# Substitutions in a nanobody designed against a DUF6673 protein

The starting design is a 125-residue nanobody (VHH) modeled against a helical surface of a DUF6673 domain-containing protein from Ethanoligenens harbinense. All structures and binding effects here are computed, not measured.

Target sequence: MEINGVTLDLDLDDMDKAEQVQKVIEGMQSKIEQVKETDDYVTGGRKVCRIVNDCFNQIFGTGTSEKIFEGMKLTPHIDAFVALGDAIKEQKEQQNAHMQSVCHKYSPNRTERRARKK

Starting nanobody sequence: QVQLVESGGGSVQAGGSLRLSCAASGSTFLVVGVGWFRQAPGKEREGVAALRLSGGRTYYADSVKGRFTVSLDNAKNTVYLQMNSLKPEDTALYYCAALDLTGWLSLSEEEYAYWGQGTQVTVSA

Predicted complex (target, then binder):
């Protein structure tokens, strides 16, 4: 995948990468819950930027956030994290569709058998 | 915290149109998406449409595809649901809901952290 001209290798068919990504995302959830307690917009926005920086650095390697982002601009950080989430979801959907195709090839459902017998 | 306020509900005859608005205030730096949900009397609440604030990705329930459109006005920090070709089956209490970074954009209400009070839409035959 590519963010702000930077190529990032995300391959969730690799179970080591998938495990790493899962652990990073799980660790983010508690951090985001703590940010919800922040009333000040600038303080809250800065915390979100730090969380996103840490996420990209843990997934793609130290120094990644410095290549992608200029400073603490909130919108670019949100956009990049949303793009990462989209890429994760898309790969999981492709894997699920592949597994459904394999299952249908070897174990057709009752509805398909009934339609063919018509 | 994030506060959501729906408006634009009302009564209309079948075939008519309404536009719902969802205005967000408070800690809006957390919000990455907005979903519209509805609940008819005696039924479970269901997802209708969802919009990501960045990139404009949208999802629609099959029952409303081609009739409903979700959109964003960045200047007003407001999300709209344009409902065209309304049917009596669209009668429900309509809610907007906000998604933060901990959830996935979807039509599943479990992903949404913040909820409005709802606005009534009534479509008469």
């Amino acid at each position: 995948m590519e963010i702000n001209g930077v190529t990032l290798d995300l391959d969730l068919d690799d179970m080591d990468k998938a495990e790493q990504v899962q652990k990073v995302i799980e660790g983010m959830q508690s951090k985001i819950e703590q940010v919800k307690e922040t009333d000040d917009y600038v303080t809250g926005g800065r915390k979100v930027c730090r969380i996103v920086n840490d996420c990209f650095n843990q997934i793609f390697g130290t120094g990644t956030s410095e290549k992608i982002f200029e400073g603490m601009k909130l919108t670019p950080h949100i956009d990049a994290f949303v793009a990462l989430g989209d890429a994760i979801k898309e790969q999981k959907e492709q894997q699920n569709a592949h597994m459904q195709s394999v299952c249908h090839k070897y174990s057709p459902n009752r509805t398909e058998r009934r339609a063919r017998k018509k | 915290q994030v506060q959501l306020v729906e408006s634009g509900g009302g009564s209309v005859q079948a075939g008519g149109s309404l536009r719902l608005s969802c205005a967000a205030s408070g800690s809006t730096f957390l919000v990455v998406g907005v979903g519209w949900f509805r609940q008819a009397p005696g039924k479970e609440r269901e997802g209708v449409a969802a919009l990501r604030l960045s990139g404009g990705r949208t999802y629609y329930a099959d029952s409303v595809k081609g009739r409903f459109t979700v959109s964003l006005d960045n200047a007003k920090n407001t999300v709209y649901l344009q409902m065209n070709s309304l049917k009596p089956e669209d009668t429900a209490l309509y809610y907007c809901a906000a998604l933060d970074l901990t959830g996935w954009l979807s039509l599943s209400e479990e992903e949404y952290a913040y909820w409005g009070q709802g606005t009534q839409v009534t479509v008469s035959a």

Numbering is sequential along each chain, not by an antibody scheme. In CDR1, Phe29 and Leu30 lie against the target around Val35, while Val32 meets target Ile78 and Val82. CDR2 faces target Asp79 and Asp86. In CDR3, Leu101 rests on target Ile32, Ile78 and Phe81, and Asp100 pairs with target Lys36.

Each variant is built on, and compared with, the best design so far, called the reference. Substituted residues always belong to the binder.

## Tryptophan 104 to phenylalanine

Trp104 in CDR3 lies against target Gly85 and Ile88. Checked computationally, phenylalanine here looks like a wash, and the reference stands. The smaller ring keeps Gly85 but loses Ile88, suggesting that the latter contact contributes little.

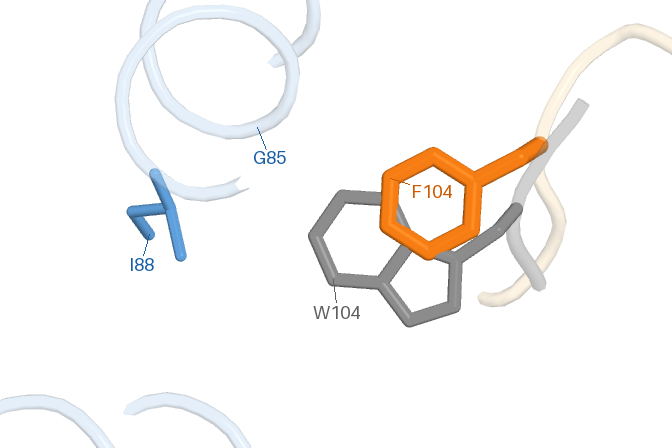
Tryptophan 104 to phenylalanine beside target Gly85 and Ile88, with the old side chain gray, the new one orange and target residues blue. These views use one predicted model apiece and draw its polar contacts as dashes; the text goes by what most predictions agree on, which may be fewer bonds.

## Leucine 105 to phenylalanine

Leu105 in CDR3 makes a backbone hydrogen bond to target Lys89. Following its replacement by phenylalanine, the binder is predicted to bind more tightly, and this variant becomes the reference. Phe105 only grazes Lys89, so the contacts do not explain the gain.

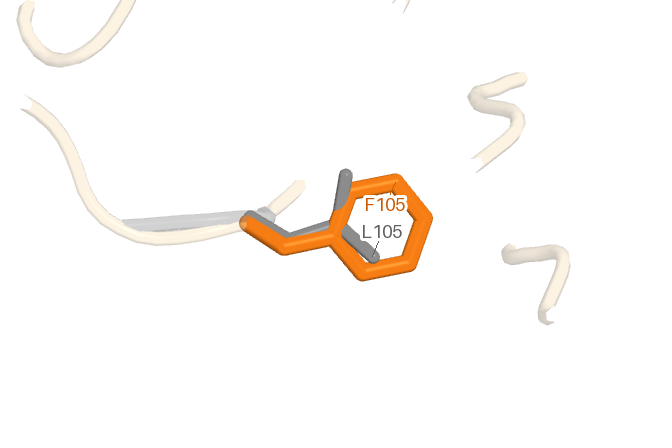
Leucine 105 to phenylalanine, with no target residue near enough to be drawn.

## Phenylalanine 29 to asparagine, leucine 101 to tryptophan, threonine 102 to leucine

Phe29 sits against target Val35, Tyr41, Gly44 and Val48. Leu101 now meets target Met28, Ile32 and Phe81, and Thr102 touches Gln29 and Ile32. The triple variant is predicted to be a far looser binder and is discarded. It has no reliably modeled position on the target. A polar amide in a hydrophobic patch or crowding by the larger CDR3 side chains could be responsible, but the effects cannot be separated.

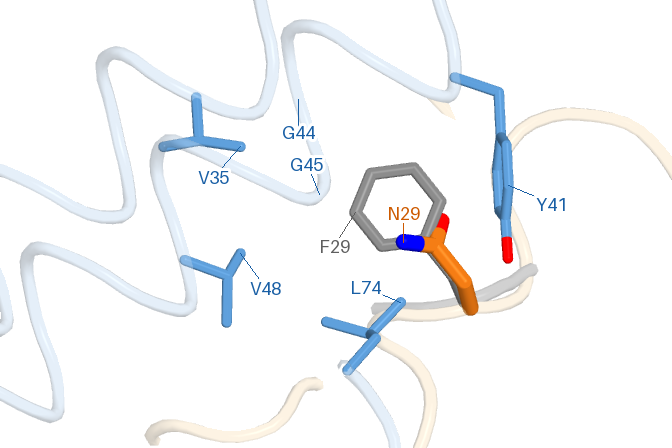
Phenylalanine 29 to asparagine, overlaid on the reference pose, with target Val35, Tyr41, Gly44 and Val48 among the residues drawn.

## Tryptophan 104 to phenylalanine, alongside Phe105

In the current reference, Trp104 rests on target Gly85. Phenylalanine, applied to this background, yields equivalent predicted binding and is not adopted. Its ring meets target Ile25, Gln29, Phe81 and Gly85, while neighboring binder residues gain some contacts and lose others. Either aromatic seems able to cover the flat spot that a glycine leaves on a helix.

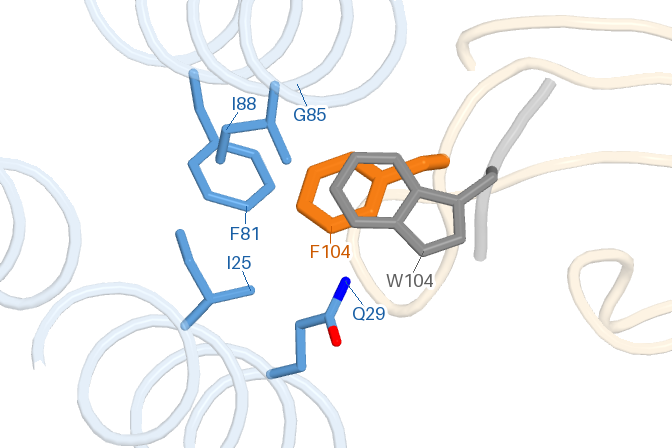
Tryptophan 104 to phenylalanine among target Ile25, Gln29, Phe81, Gly85 and Ile88.

## Alanine 113 to glutamate

Ala113 in CDR3 has no persistent contact with the target. The substitution is best read as neutral for predicted binding, leaving the reference unchanged. Glu113 forms a salt bridge with target Lys36 but also approaches Glu33, so attraction and repulsion may cancel.

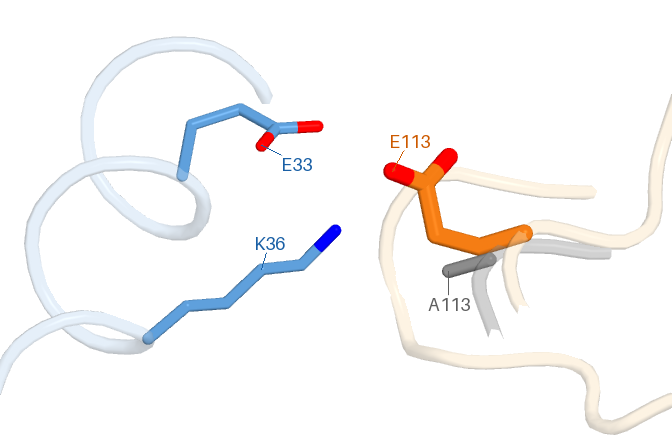
Alanine 113 to glutamate near target Glu33 and Lys36.

## Aspartate 100 to glutamate

Asp100 forms a salt bridge with target Lys36. The glutamate variant is expected to keep the affinity of the reference and is not carried forward. The bridge survives, and the longer side chain comes close to target Glu33. Either acid apparently serves, with no benefit from extra reach.

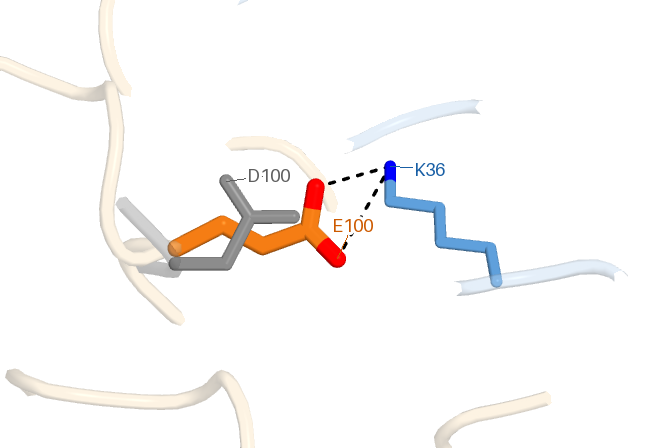
Aspartate 100 to glutamate beside target Lys36.

## Phenylalanine 105 to glutamate

Phe105 makes only glancing contact with target Lys89. In the model, glutamate here looks like a downgrade, so phenylalanine stays. Glu105 lies against Lys89 and forms a salt bridge with it, but also sits near target Glu93. Repulsion and the loss of a hydrophobic ring may together outweigh an exposed ion pair.

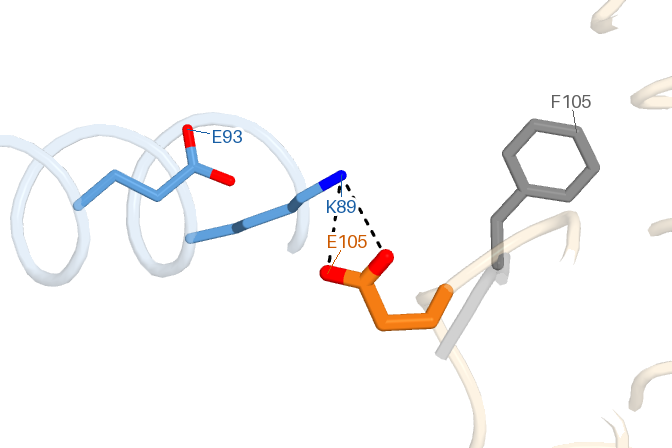
Phenylalanine 105 to glutamate near target Lys89 and Glu93.

## Tyrosine 59 to phenylalanine, aspartate 100 to valine, leucine 101 to proline

Tyr59 in CDR2 brushes target Lys89, Asp100 pairs with Lys36, and Leu101 contacts Met28, Ile32 and Phe81. Following these substitutions, the binder is predicted to bind far less tightly, and the set is dropped. No dependable binding arrangement emerges. Valine cannot form the salt bridge, and proline both shortens the hydrophobic side chain and constrains the loop, although no single cause is isolated.

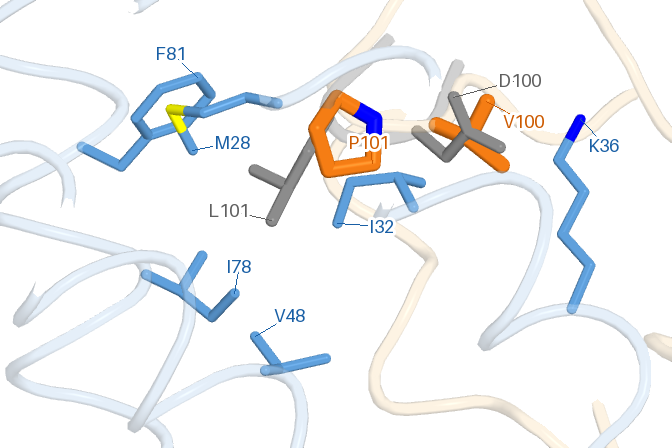
Leucine 101 to proline and aspartate 100 to valine, with target Met28, Ile32, Lys36, Val48, Ile78 and Phe81.

## Arginine 52 to tyrosine

Arg52 in CDR2 leans on target Val82 and forms a salt bridge with Asp86. The tyrosine variant is modeled as binding about as tightly as the reference, which is retained. Tyr52 preserves the Val82 contact and trades the bridge for a hydrogen bond to target Asp79. A large side chain with a polar tip seems sufficient, even without charge.

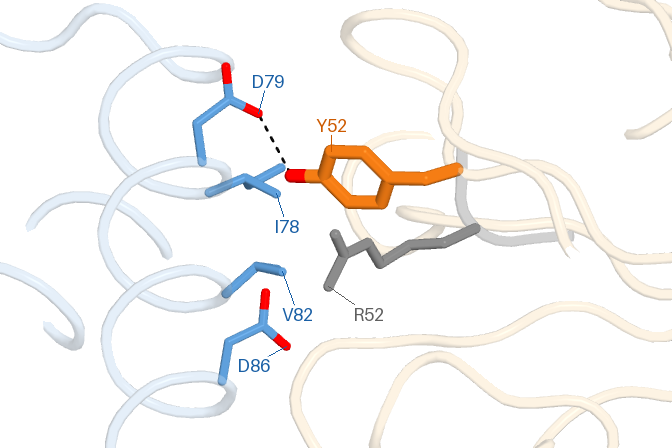
Arginine 52 to tyrosine with target Ile78, Asp79, Val82 and Asp86.

## Serine 54 to arginine

Ser54 in CDR2 hydrogen bonds to target Asp79. Arginine at this position yields a much tighter predicted binder, which becomes the reference. Arg54 lies along target Thr75 and Asp79 and forms a salt bridge with the aspartate. The gain probably comes from combining complementary charge with a long side chain that covers more of the helix. Elsewhere, binder Leu101 gains target Ile78 and Thr102 gains Glu33, Phe105 makes a backbone hydrogen bond to Lys89, and Leu30 loses Lys36.

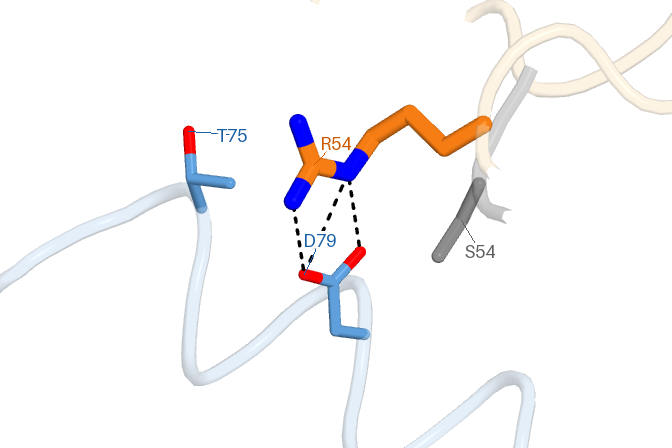
Serine 54 to arginine beside target Thr75 and Asp79.

## Leucine 30 to tryptophan

Leu30 in CDR1 now rests on target Val48. Tryptophan amounts to a large downgrade in predicted binding and is rejected. Trp30 touches target Val35, Gly44 and Val48, but the nanobody shifts on the target. The rigid indole is probably too bulky to fit without displacing the rest of the interface.

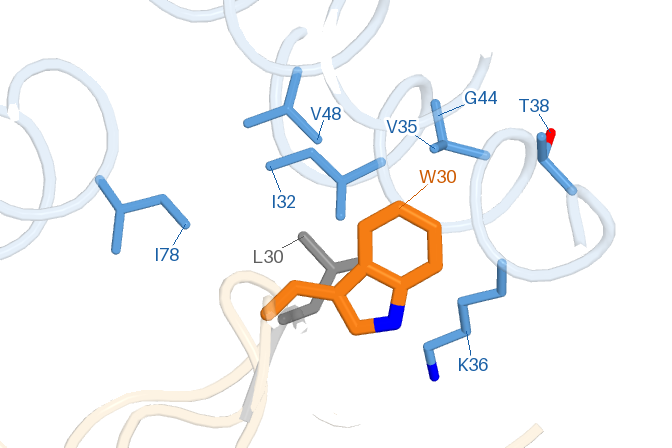
Leucine 30 to tryptophan, with target Val35, Gly44, Val48 and their neighbors.

## Arginine 54 to glutamine

Arg54 contacts target Thr75 and pairs with Asp79. The glutamine variant is expected to lose much affinity, so arginine remains. Gln54 still touches Asp79, but the salt bridge and the Thr75 contact are gone. Together with the serine comparison, this suggests that polarity alone cannot replace arginine's charge and reach.

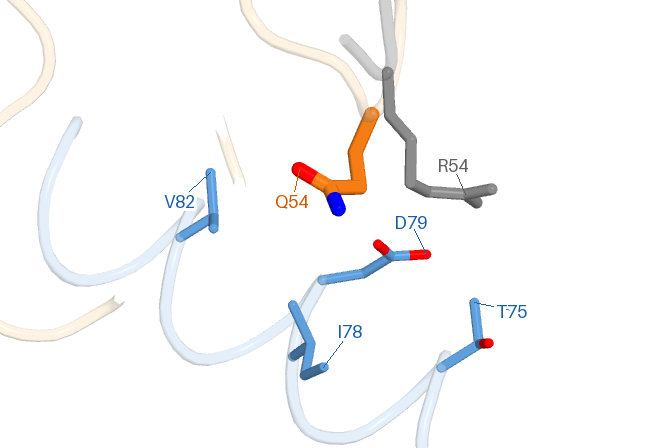
Arginine 54 to glutamine with target Thr75, Ile78, Asp79 and Val82.

## Leucine 101 to methionine

Leu101 nestles among target Ile32, Ile78 and Phe81. By computation, methionine makes little difference to binding, and leucine is kept. Met101 retains these partners and reaches target Val48, while binder Thr102 and Trp104 lose contacts and Asp100 nears target Glu33. The site appears to accept either nonpolar side chain of this size.

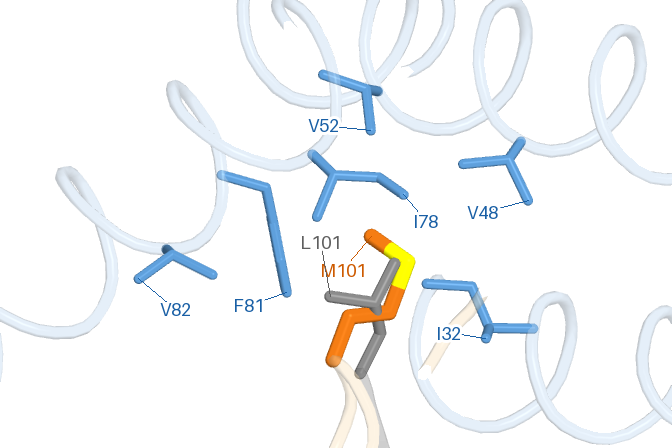
Leucine 101 to methionine, with target Ile32, Val48, Ile78 and Phe81 among the residues drawn.

## Leucine 30 to methionine, arginine 57 to lysine, tryptophan 104 to phenylalanine

Leu30 touches target Val48, Arg57 in CDR2 forms a salt bridge with Asp86, and Trp104 lies on Ile25 and Gly85. With all three substitutions, the binder is predicted to bind more tightly, and it becomes the reference.

Met30 spreads across target Ile32, Val35, Lys36 and Val48. Lys57 and Phe104 keep their predecessors' partners, and Phe105 loses its backbone hydrogen bond. Flexible methionine may fit where tryptophan does not, and Phe104 alone was neutral in earlier backgrounds. Even so, neither Met30 nor Lys57 is tested alone, so the gain belongs to the set.

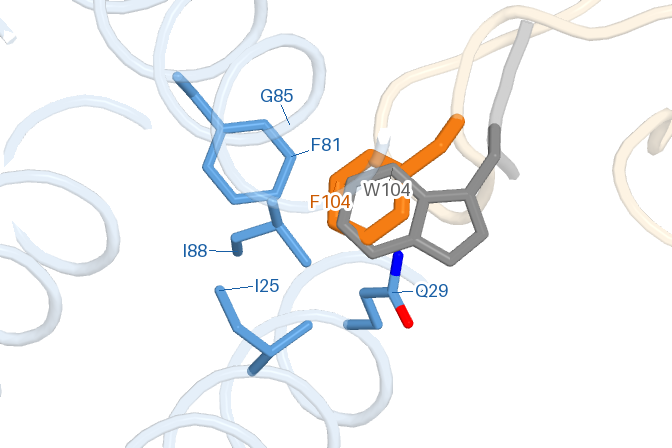
Tryptophan 104 to phenylalanine with target Ile25, Gln29, Phe81, Gly85 and Ile88.

## Arginine 52 to serine

Arg52 still contacts target Val82 and pairs with Asp86. The serine variant is predicted to be a looser binder and is set aside. Ser52 has no lasting target contact, although binder Arg54 picks up target Ile78. Because uncharged tyrosine was tolerated, the loss probably reflects a side chain too short to reach Val82 or either aspartate.

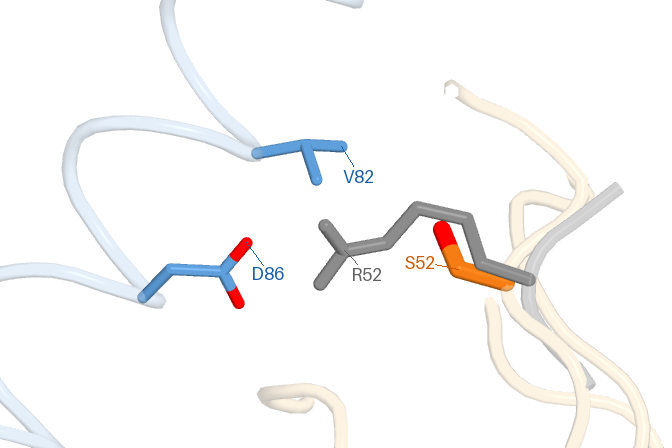
Arginine 52 to serine near target Val82 and Asp86.

## Phenylalanine 29 to tyrosine, leucine 101 to tyrosine, phenylalanine 105 to tryptophan

Phe29 lies on target Tyr41 and Gly44, Leu101 contacts Ile32, Ile78 and Phe81, and Phe105 skims Lys89. Together, the substitutions yield a much looser predicted binder, and the reference holds. The model cannot place this variant with confidence. Each side chain grows, and the tyrosines bring hydroxyls into largely nonpolar surroundings. Position 101 is altered in every variant that cannot be placed, which makes it a suspect, though other substitutions always accompany it.

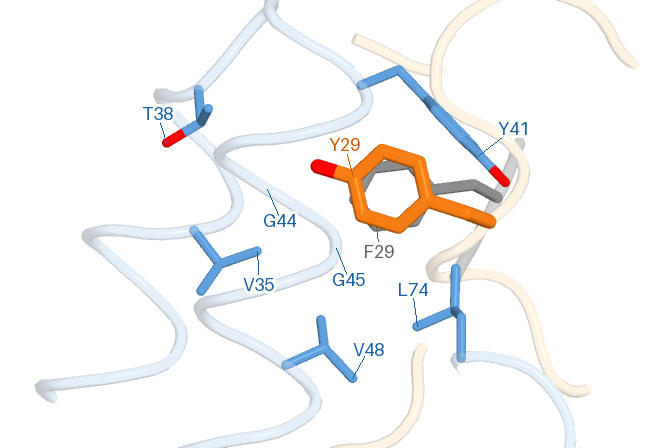
Phenylalanine 29 to tyrosine, with target Val35, Tyr41, Gly44, Val48 and nearby residues.

## Tyrosine 59 to asparagine

Tyr59 now lies against target Lys89 and hydrogen bonds to it. Asparagine counts as a neutral substitution for predicted binding, and tyrosine is retained. Asn59 has no regular target contact, while binder Phe105 regains its backbone hydrogen bond to Lys89. That bond may compensate, or the tyrosine contact may simply matter little.

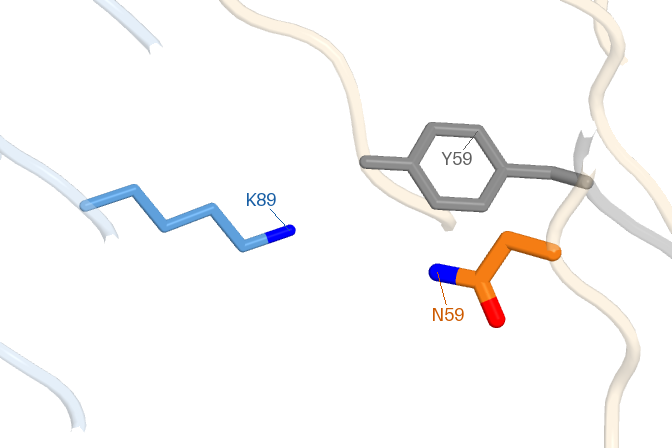
Tyrosine 59 to asparagine near target Lys89.

## The best design

The best design carries leucine 30 to methionine, serine 54 to arginine, arginine 57 to lysine, tryptophan 104 to phenylalanine and leucine 105 to phenylalanine. It is predicted to bind far more tightly than the starting nanobody, and its interface is modeled with confidence.

Final sequence: QVQLVESGGGSVQAGGSLRLSCAASGSTFMVVGVGWFRQAPGKEREGVAALRLRGGKTYYADSVKGRFTVSLDNAKNTVYLQMNSLKPEDTALYYCAALDLTGFFSLSEEEYAYWGQGTQVTVSA

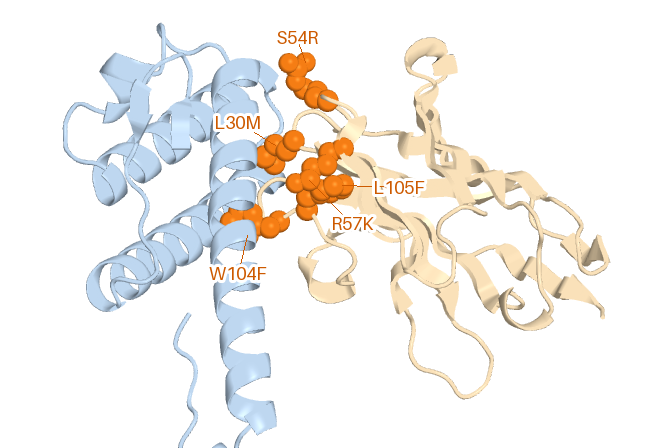
The final complex, with the target pale blue, the binder pale orange and side chains that differ from the start as orange spheres.

## What the target wants from a binder

The predictions most clearly favor arginine at binder position 54, lying along target Thr75 and pairing with Asp79. Position 52 needs a large side chain with a polar tip, such as arginine or tyrosine, over target Val82. Lysine or arginine at 57 complements target Asp86, and either acid at 100 pairs with target Lys36.

On the hydrophobic surface, the favored designs keep phenylalanine at 29 against target Tyr41 and Gly44, and leucine or methionine at 101 against Ile32, Ile78 and Phe81. Position 30 suits a moderately sized nonpolar side chain, with methionine in the best combination. Either phenylalanine or tryptophan at 104 covers target Gly85. Phenylalanine is preferred at 105 for reasons the contacts do not reveal, and position 59 appears permissive.

The predictions argue against tryptophan at 30, serine at 52, serine or glutamine at 54, and combinations that put an aromatic residue or proline at 101. They also give no support to adding acids at 105 or 113, where the target lysine on offer has a glutamate close by.